Designing a minibinder for a ChpT histidine phosphotransferase protein

The target is a histidine phosphotransferase ChpT C-terminal domain-containing protein from Hyphomicrobiales, with the sequence: MPPELTLDELNISAFMSSKLCHDLVGPVGAINNGLELLEDDDDDDTRAYAFEIIQNSARIAALRLEFARLAFGSSSGLGGEIELGHAEKIARHFVEEGKHRLNWPRPEGALPKDHVRLLLIALCISMQATPGGGEIAVSVRKGLKTPSFFIRCKGKTARMPENFEALLNGMAAKEVDPRNIMPYYAGRLATALGAALTARKDGADMVFECAPSAKA

The starting design is a minibinder of 67 residues: MRRRSRSSRRERISRLRSKVALFLFNQYIRLAEDFGEYQKDFLHQIFANLIGMLGDDEILEEFLALN

Computed backbone of the complex, before any changes:
């Protein structure tokens, strides 16, 4: 039996559960629809279409599950590293499902699991900052105790997300809801790792940077 | 022309349904390796609902009996 959870921990866990359900109900429902088509139809064209839906939806579900495993997995376990090539594949599928493009060319080496987690959450926030799509460019520094990375978001709709700086600093903890949980979680995770995640406009671009916190 | 047939087709579709249900089952196992005890309970509930959506009662019963 784990010890009593704080309200923040309960809210984050509830959001993670709700997000996973939301992300997977669509693909799993599409798989079920494809199976129903196969049961009711003898037409070769319809069967081929049904198999295509099942295969694509299973692939989408698998990719969303891998993202969730990397982004929302526990940091309380033993340390471990994630190969950056693997992280890039998962990030690319997640980012490029819609109108965004990921610029993170063939990264080599590995990062601690917690650093990858924060990077993936920062990518979610970067997509929120560019709702109309665009290019998200990633640069990562390796071999550091604290997460260190830089994300530049290019696109016509690049803008500071609503209440972002307050959420990163934990100012809205009692007002956390499904729409703002990601920046809140990112700020709490960065702080726990000894880092700060900041955001700024640079001309038309949004820039997100993770660097060591100033210590007292 | 052989009637192979709605019965055989239903068996193949049932096997495909079971493979998808087992895929979800195994994804839960893999995710649980990375999550703490409290989060595993939430994940278990989510995956039970997803497996239930597929209608494979045998796989669902095995999943619910985990632990």
């Amino acid at each position: 039996m784990p010890p009593e959870l704080t309200l923040d921990e309960l809210n984050i866990s509830a959001f993670m559960s709700s997000k996973l359900c939301h992300d997977l109900v669509g693909p799993v429902g599409a798989i079920n629809n494809g199976l129903e088509l196969l049961e009711d139809d003898d037409d070769d064209d319809t069967r081929a279409y049904a198999f295509e839906i099942i295969q694509n939806s299973a692939r989408i579900a698998a990719l969303r599950l891998e993202f969730a495993r990397l982004a929302f997995g526990s940091s309380s376990g033993l340390g471990g590293e994630i190969e950056l090539g693997h992280a890039e594949k998962i990030a690319r599928h997640f980012v490029e499902e819609g109108k965004h493009r990921l610029n993170w060319p063939r990264p080599e080496g590995a990062l601690p699991k917690d650093h990858v987690r924060l990077l993936l959450i920062a990518l979610c926030i970067s997509m929120q900052a560019t709702p109309g799509g665009g290019e998200i460019a990633v640069s990562v520094r390796k071999g550091l105790k604290t997460p260190s990375f830089f994300i530049r978001c290019k696109g016509k709709t690049a803008r500071m997300p609503e209440n972002f700086e307050a959420l990163l600093n934990g100012m809205a903890a009692k007002e956390v809801d499904p729409r703002n949980i990601m920046p809140y979680y990112a700020g709490r995770l960065a702080t726990a790792l000894g880092a700060a995640l900041t955001a700024r406009k640079d001309g038309a671009d949004m820039v997100f940077e993770c660097a060591p916190s100033a210590k007292a | 022309m052989r009637r192979r047939s709605r019965s055989s087709r239903r068996e193949r579709i049932s096997r495909l349904r079971s493979k998808v249900a087992l895929f979800l089952f195994n994804q839960y196992i893999r995710l649980a390796e990375d999550f703490g005890e409290y989060q595993k309970d939430f994940l278990h509930q989510i995956f039970a609902n997803l497996i239930g959506m597929l209608g494979d009662d045998e796989i669902l019963e095995e999943f619910l009996a985990l632990n």

The site is mostly helical. It offers hydrophobic side chains such as the target's Met16, Val28, Ile31, Leu35 and Leu65, small ones such as Ser13, Ala61 and Ala62, and charged ones such as Glu39 and Arg69. All structures and outcomes here are computed rather than measured, so real binding may differ. The starting design, which has no reliable placement on the target, is the first lead, and each mutant is made from and compared with the current lead.

How does L31F alter the way the binder recognises the target?

Result: Predicted recognition is about the same. With either leucine or the larger phenylalanine at this position in its first helix, the binder finds no dependable pose, so there are no contacts to compare. Leu31 stays.

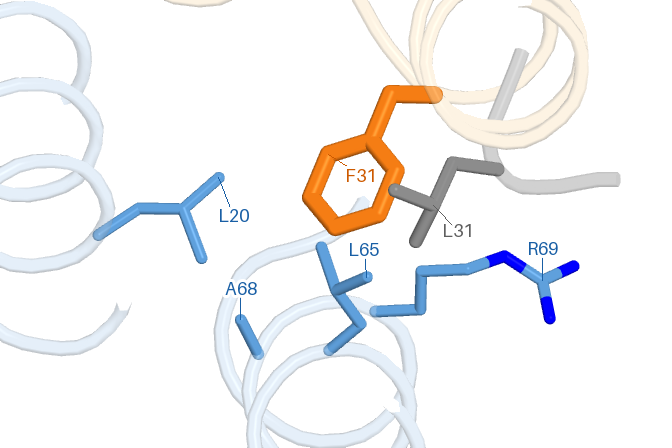
L31F near the target's Leu20, Leu65 and Arg69, with the old side chain in gray, the new one in orange and target residues in blue. In every panel, a dashed line is a polar contact in that particular model; some don't hold up in repeat predictions, and the text doesn't count them.

Claim: the F23W mutant and the current lead bind the target about equally. True or false?

Result: False; the mutant is predicted to bind better. With Phe23 in the first helix the binder has no settled position, whereas with Trp23 it docks, laying the new ring against the target's Ala61 and Ala62. Alanines leave a shallow surface exposed, which a broad indole ring is probably well suited to cover. This mutant becomes the current lead.

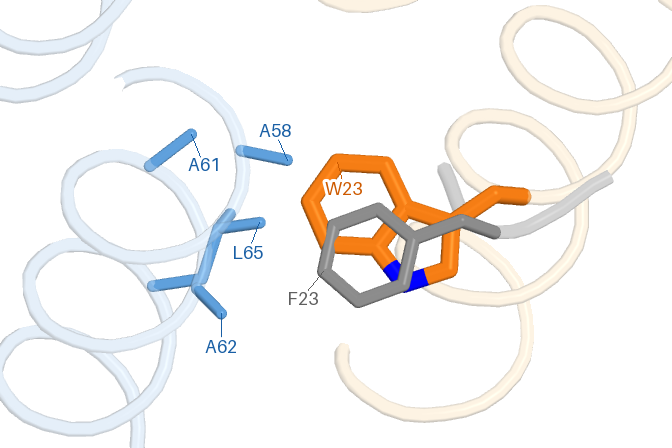
F23W beside the target's Ala58, Ala61, Ala62 and Leu65.

Suppose D34Y were introduced into the binder. What would happen to its binding?

Result: It would probably weaken. The binder's Asp34, in the first helix, rests against the target's Arg69, forms a salt bridge with it, and makes a backbone-to-backbone hydrogen bond with Ser74. With Tyr34 the pose becomes uncertain. Losing the negative charge beside the arginine is a plausible cause, as is the added bulk. Asp34 is kept.

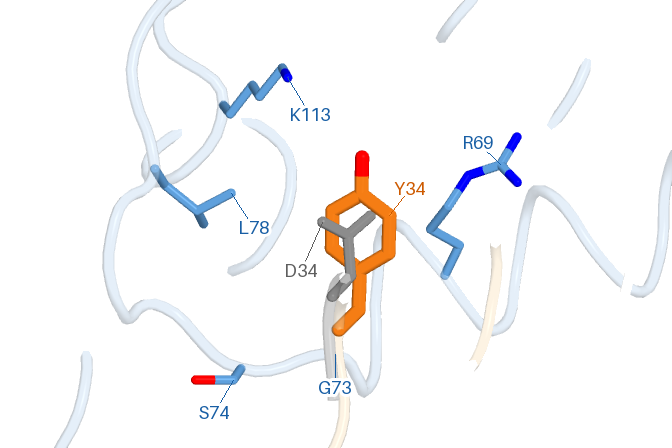
D34Y with the target's Arg69, Gly73 and Ser74.

How does V20K/Q27M/F47L alter recognition of the target?

Result: Predicted recognition worsens sharply. In the current lead, Val20 touches the target's Ile31, while Gln27 and the second helix's Phe47 both meet the target's Leu65. The mutant cannot be placed reliably. A charged lysine against isoleucine may be costly, but the three changes arrive together and none can be singled out. All are dropped.

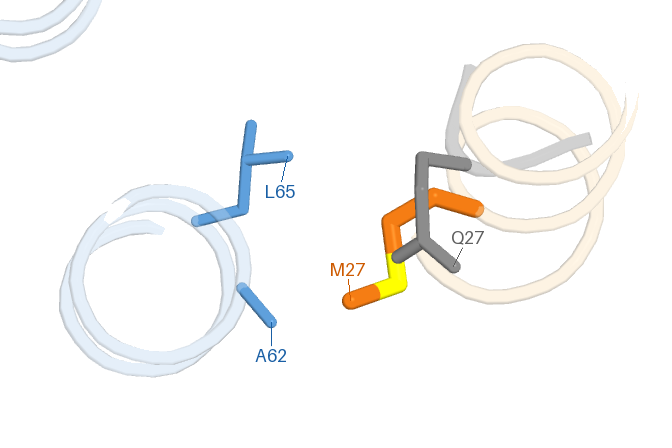
Q27M, one of the three changes, near the target's Ala62 and Leu65.

Claim: the W23I mutant and the current lead bind about equally. True or false?

Result: False; the mutant is predicted to bind far worse. Trp23 covers the target's Ala61 and Ala62, and with Ile23 the binder loses its defined pose. Isoleucine is hydrophobic too, so the position seems to need tryptophan's reach and flat face as well. Trp23 stays.

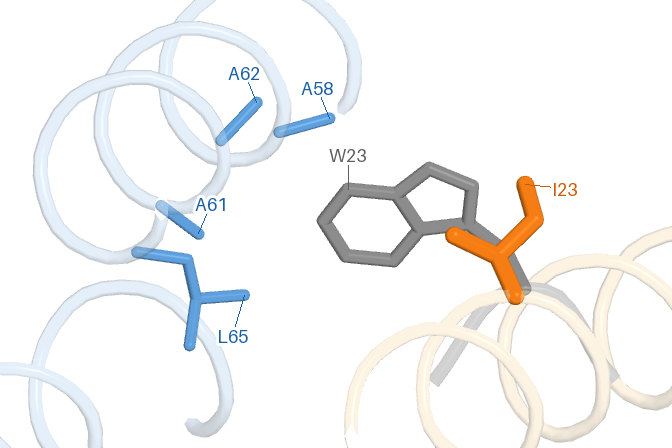
W23I beside the target's Ala58, Ala61, Ala62 and Leu65.

Suppose Q27T were introduced. What would happen to binding?

Result: It would probably weaken. The binder's Gln27 lies along the target's Leu65, and with Thr27 no trustworthy pose emerges. Threonine may be too short to reach the leucine, and its branched shape is also less comfortable in a helix. The change is discarded.

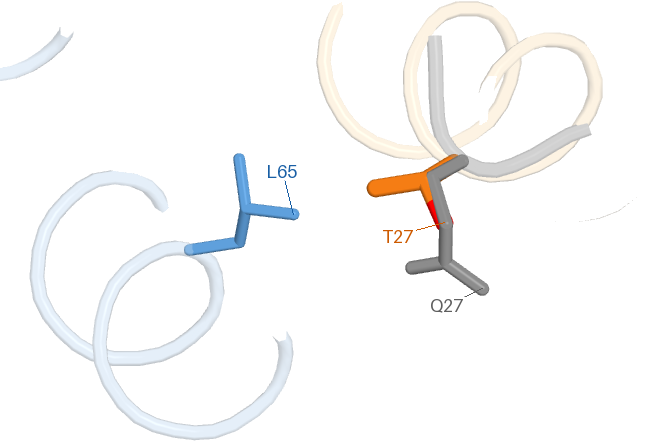
Q27T next to the target's Leu65.

How does R30K alter the way the binder recognises the target?

Result: Predicted recognition is essentially unchanged. Arg30, in the binder's first helix, sits close to the like-charged Arg69 of the target, and Lys30 only grazes that residue. The swap keeps the positive charge, which may be why it matters so little. The current lead retains Arg30.

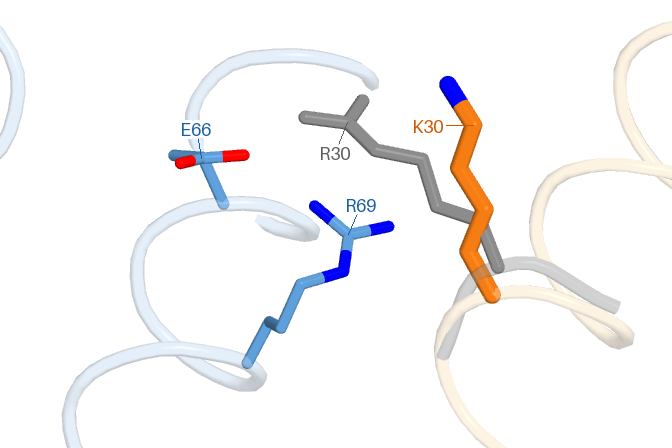
R30K with the target's Glu66 and Arg69.

Claim: the M1R mutant and the current lead bind about equally. True or false?

Result: True, as far as the prediction can tell. Met1, in the loop that starts the binder, touches the target's Asp44, while Arg1 makes no lasting contact despite its complementary charge. A loose chain end probably contributes little either way. The change is not kept.

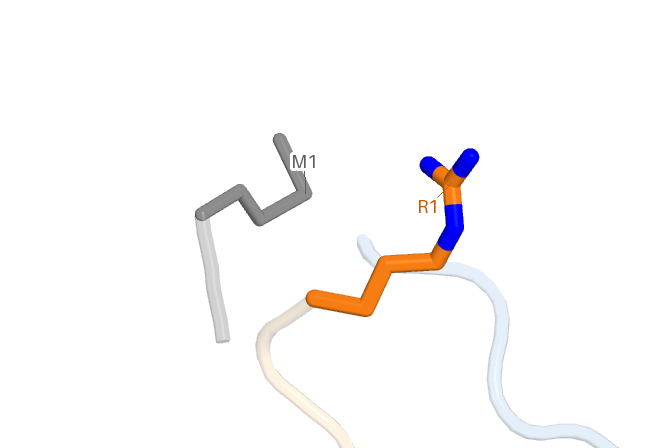
M1R, with the old binder laid onto the new pose and no target residue close enough to be drawn.

Suppose V20F were introduced into the binder. What would happen to its binding?

Result: It would likely improve. Val20, in the first helix, reaches only the target's Ile31, whereas Phe20 keeps that contact and extends to Ile54 and Ala58. The ring appears to fill hydrophobic space that valine leaves open. The gain comes even though the binder's Arg9 loses a hydrogen bond to the backbone of the target's Asp41. This mutant becomes the current lead.

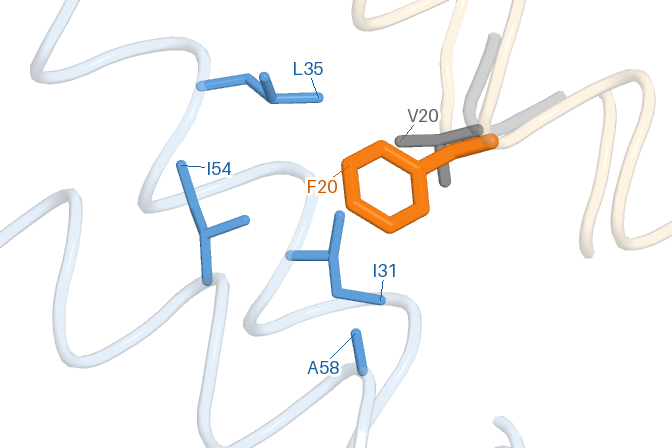
V20F among the target's Ile31, Leu35, Ile54 and Ala58.

How does L24N alter recognition of the target?

Result: Predicted recognition worsens. Leu24, in the binder's first helix, sits against the target's Val28, which Asn24 hardly reaches. A polar amide is likely a poor partner for valine. New contacts elsewhere, from the binder's Arg30 to the target's Arg69 and from its Leu54 to the target's Ile31, do not make up the loss. Leu24 stays.

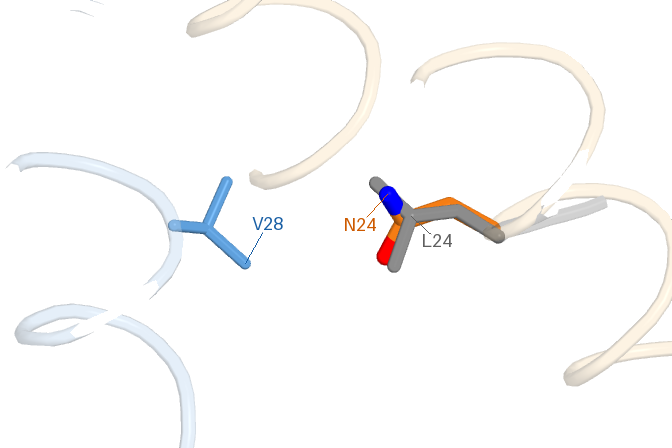
L24N next to the target's Val28.

Claim: the W23R mutant and the current lead bind about equally. True or false?

Result: False; the mutant is predicted to bind far worse. Trp23 now spans the target's Ala61, Ala62 and Leu65, and with Arg23 the binder no longer docks convincingly. Arginine has length, but brings a charge to a nonpolar patch. Alongside the phenylalanine and isoleucine versions, this suggests a need for both breadth and hydrophobicity. Trp23 is kept.

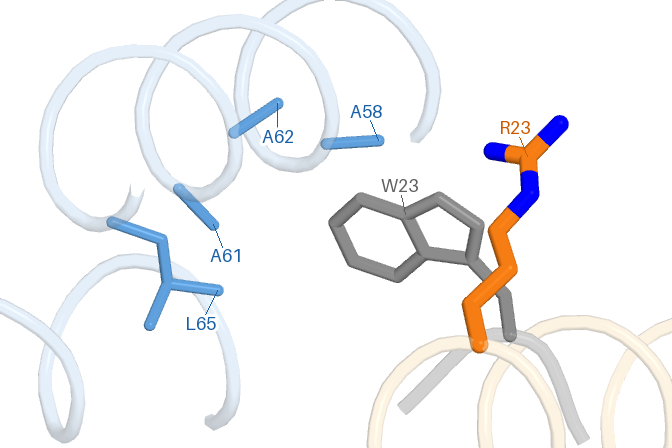
W23R beside the target's Ala58, Ala61, Ala62 and Leu65.

Suppose L16W/Q27Y/D34S were introduced. What would happen to binding?

Result: It would probably weaken. In the first helix, Trp16 meets the target's Leu35 as Leu16 does, and Tyr27 meets Leu65 as Gln27 does. Ser34 preserves the backbone hydrogen bond to Ser74 but gives up the packing and salt bridge with Arg69, while the binder's Arg30 gains a salt bridge to the target's Glu66. The loss at Arg69 would fit the D34Y outcome, though this mutant does not isolate it. None of the changes is kept.

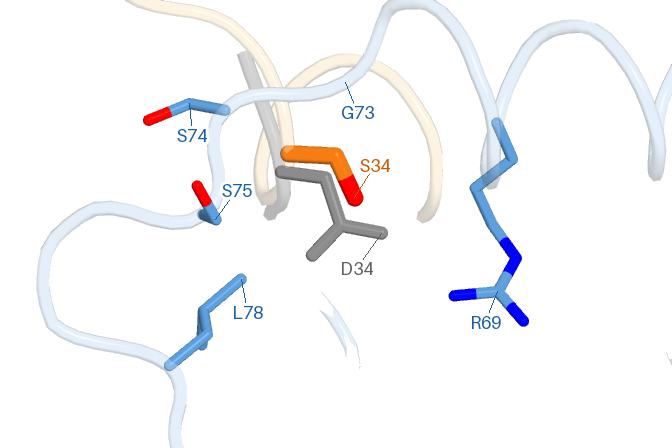
D34S, one of the three changes, with the target's Arg69, Gly73 and Ser74.

How does Q39S alter the way the binder recognises the target?

Result: Predicted recognition improves. Gln39, in the binder's second helix, simply leans on the target's Ser13, whereas Ser39 forms a hydrogen bond with it. The short side chain seems to put its hydroxyl at a suitable distance for pairing. This mutant becomes the current lead.

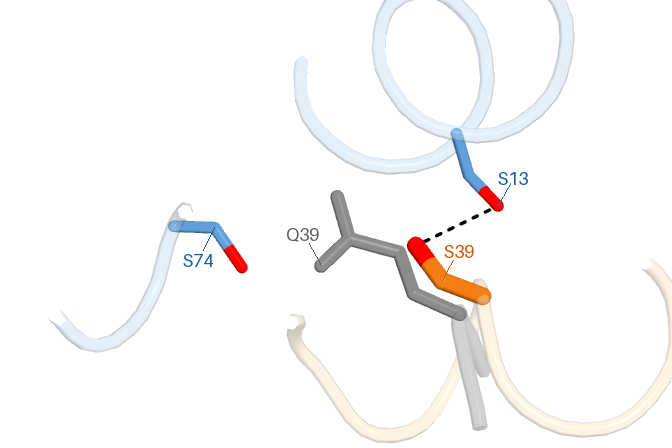
Q39S with the target's Ser13 and Ser74.

Claim: the F47M mutant and the current lead bind about equally. True or false?

Result: False; the mutant is predicted to bind worse. Phe47, in the second helix, presses against the target's Leu65, but Met47 holds no consistent contact with the target. A rigid ring probably fills this space better than a slim, flexible chain. A new contact between the binder's Tyr38 and the target's Leu5 does not compensate, and Phe47 stays.

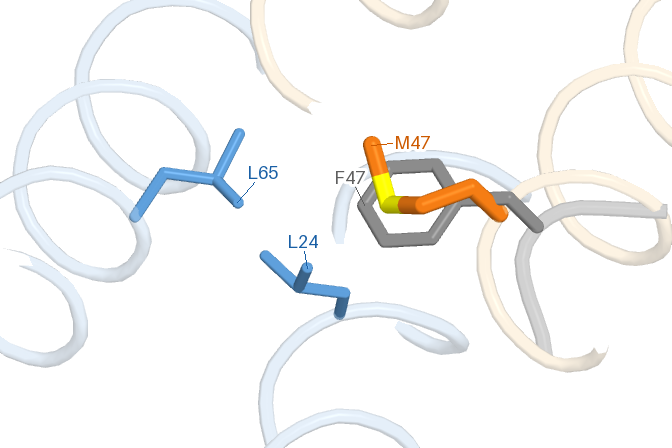
F47M near the target's Leu24 and Leu65.

Suppose F35L/I46E/L54S were introduced. What would happen to binding?

Result: It would probably weaken greatly. In the current lead, Phe35 nestles against the target's Met16, Phe72 and Gly73, Ile46 against Ser17 and Cys21, and Leu54 against Val28 and Asn32. The mutant has no dependable pose. Shrinking one hydrophobic side chain and making two others charged or polar presumably strips away too much packing, but the blame cannot be divided. All three changes are dropped.

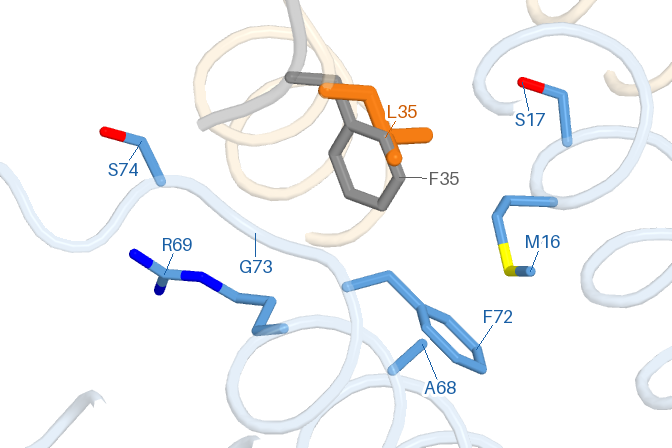
F35L, one of the three changes, among the target's Met16, Arg69, Phe72 and Gly73.

How does S14A/F42L/I46V alter recognition of the target?

Result: Predicted recognition improves. Binder position 14 makes no steady contact as serine or alanine. In the second helix, Leu42 touches the target's Ser13 and Ser17 as Phe42 does, and Val46 touches Ser17 and Cys21 as Ile46 does. The binder's Leu43 gains a contact with the target's Met16. Smaller side chains may let the helix settle more snugly, and alanine favors helices, but no single change can take the credit. All three enter the current lead.

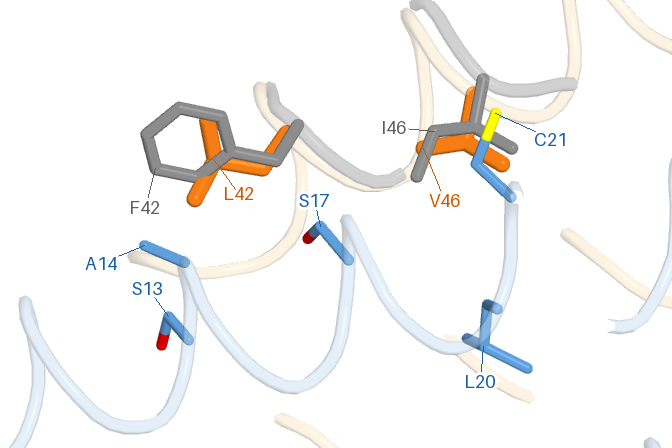
I46V and F42L facing the target's Ser13, Ser17 and Cys21.

Claim: the L54A mutant and the current lead bind about equally. True or false?

Result: False; the mutant is predicted to bind far worse. Leu54, in the second helix, fits against the target's Val28, Ile31 and Asn32, and Ala54 keeps none of these contacts. The binder's Phe20 also trades the target's Ile54 for Val28, and its Val46 loses Ser17. Trimming the leucine seems to leave a gap that unsettles the wider interface. Leu54 stays.

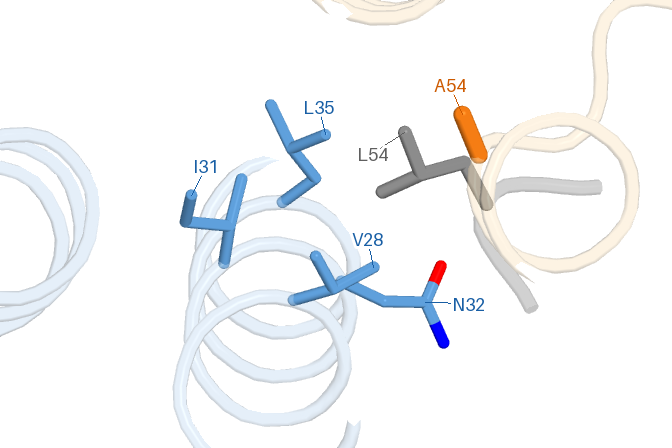
L54A with the target's Val28, Ile31, Asn32 and Leu35.

Suppose L54Y were introduced into the binder. What would happen to its binding?

Result: It would probably weaken. Tyr54 keeps leucine's contacts with the target's Val28, Ile31 and Asn32, adds Leu35, and hydrogen bonds to the backbone of Val28. The binder's Phe20 also gains Leu35. However, its Leu42, Val46 and Met53 lose the target's Ser13, Ser17 and Val25, respectively. The larger ring may prop the second helix away from the target, costing more than it gains locally. Leu54 is kept.

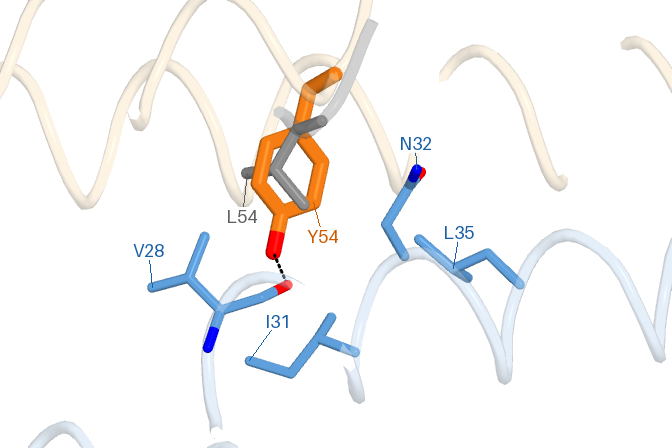
L54Y with the target's Val28, Ile31, Asn32 and Leu35.

The best design overall carries S14A/V20F/F23W/Q39S/F42L/I46V. It has a confidently modelled interface and is predicted to bind far better than the starting design.

Its sequence is: MRRRSRSSRRERIARLRSKFALWLFNQYIRLAEDFGEYSKDLLHQVFANLIGMLGDDEILEEFLALN

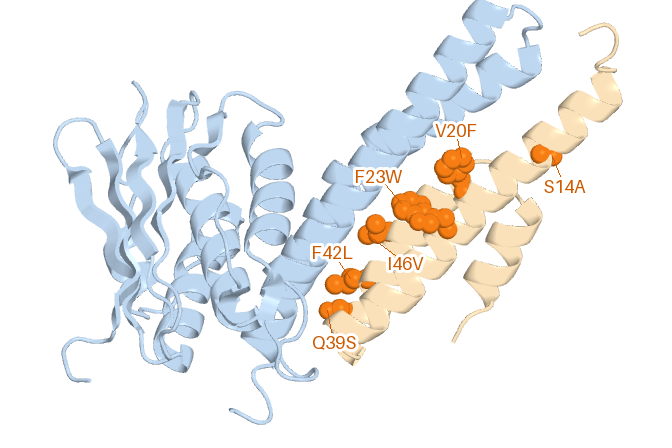
The final complex, with the target in pale blue, the binder in pale orange and the side chains that differ from the start as orange spheres.

For this target, the predictions favor two helices presenting a well-fitted hydrophobic face. On the binder's first helix, that means tryptophan at 23 over the target's Ala61, Ala62 and Leu65, phenylalanine at 20 against Ile31 and Ile54, and leucine at 24 against Val28. On the second, they favor phenylalanine at 47 against Leu65 and a medium-sized leucine at 54 against Val28, Ile31 and Asn32. Leu42 and Val46 suit the stretch from the target's Ser13 to Cys21, although they are supported only as part of a combined mutant.

Around this core, the predictions favor aspartate at 34 to pair with the target's Arg69, serine at 39 to hydrogen bond with Ser13, and glutamine over threonine at 27, where it meets Leu65 and Arg69. The final model also has the binder's Arg9 and Arg17 in salt bridges with the target's Asp42 and Glu39, neither of them tested by a change. The swaps tried at binder positions 1 and 30 make little difference.

The predictions argue against a smaller or charged residue at 23, a polar one at 24, a flexible methionine at 47, and loss of the negative charge at 34. At 54 they disfavor both a much smaller and a bulkier side chain, since extra contacts at one position appear to help only when the rest of the helix stays seated.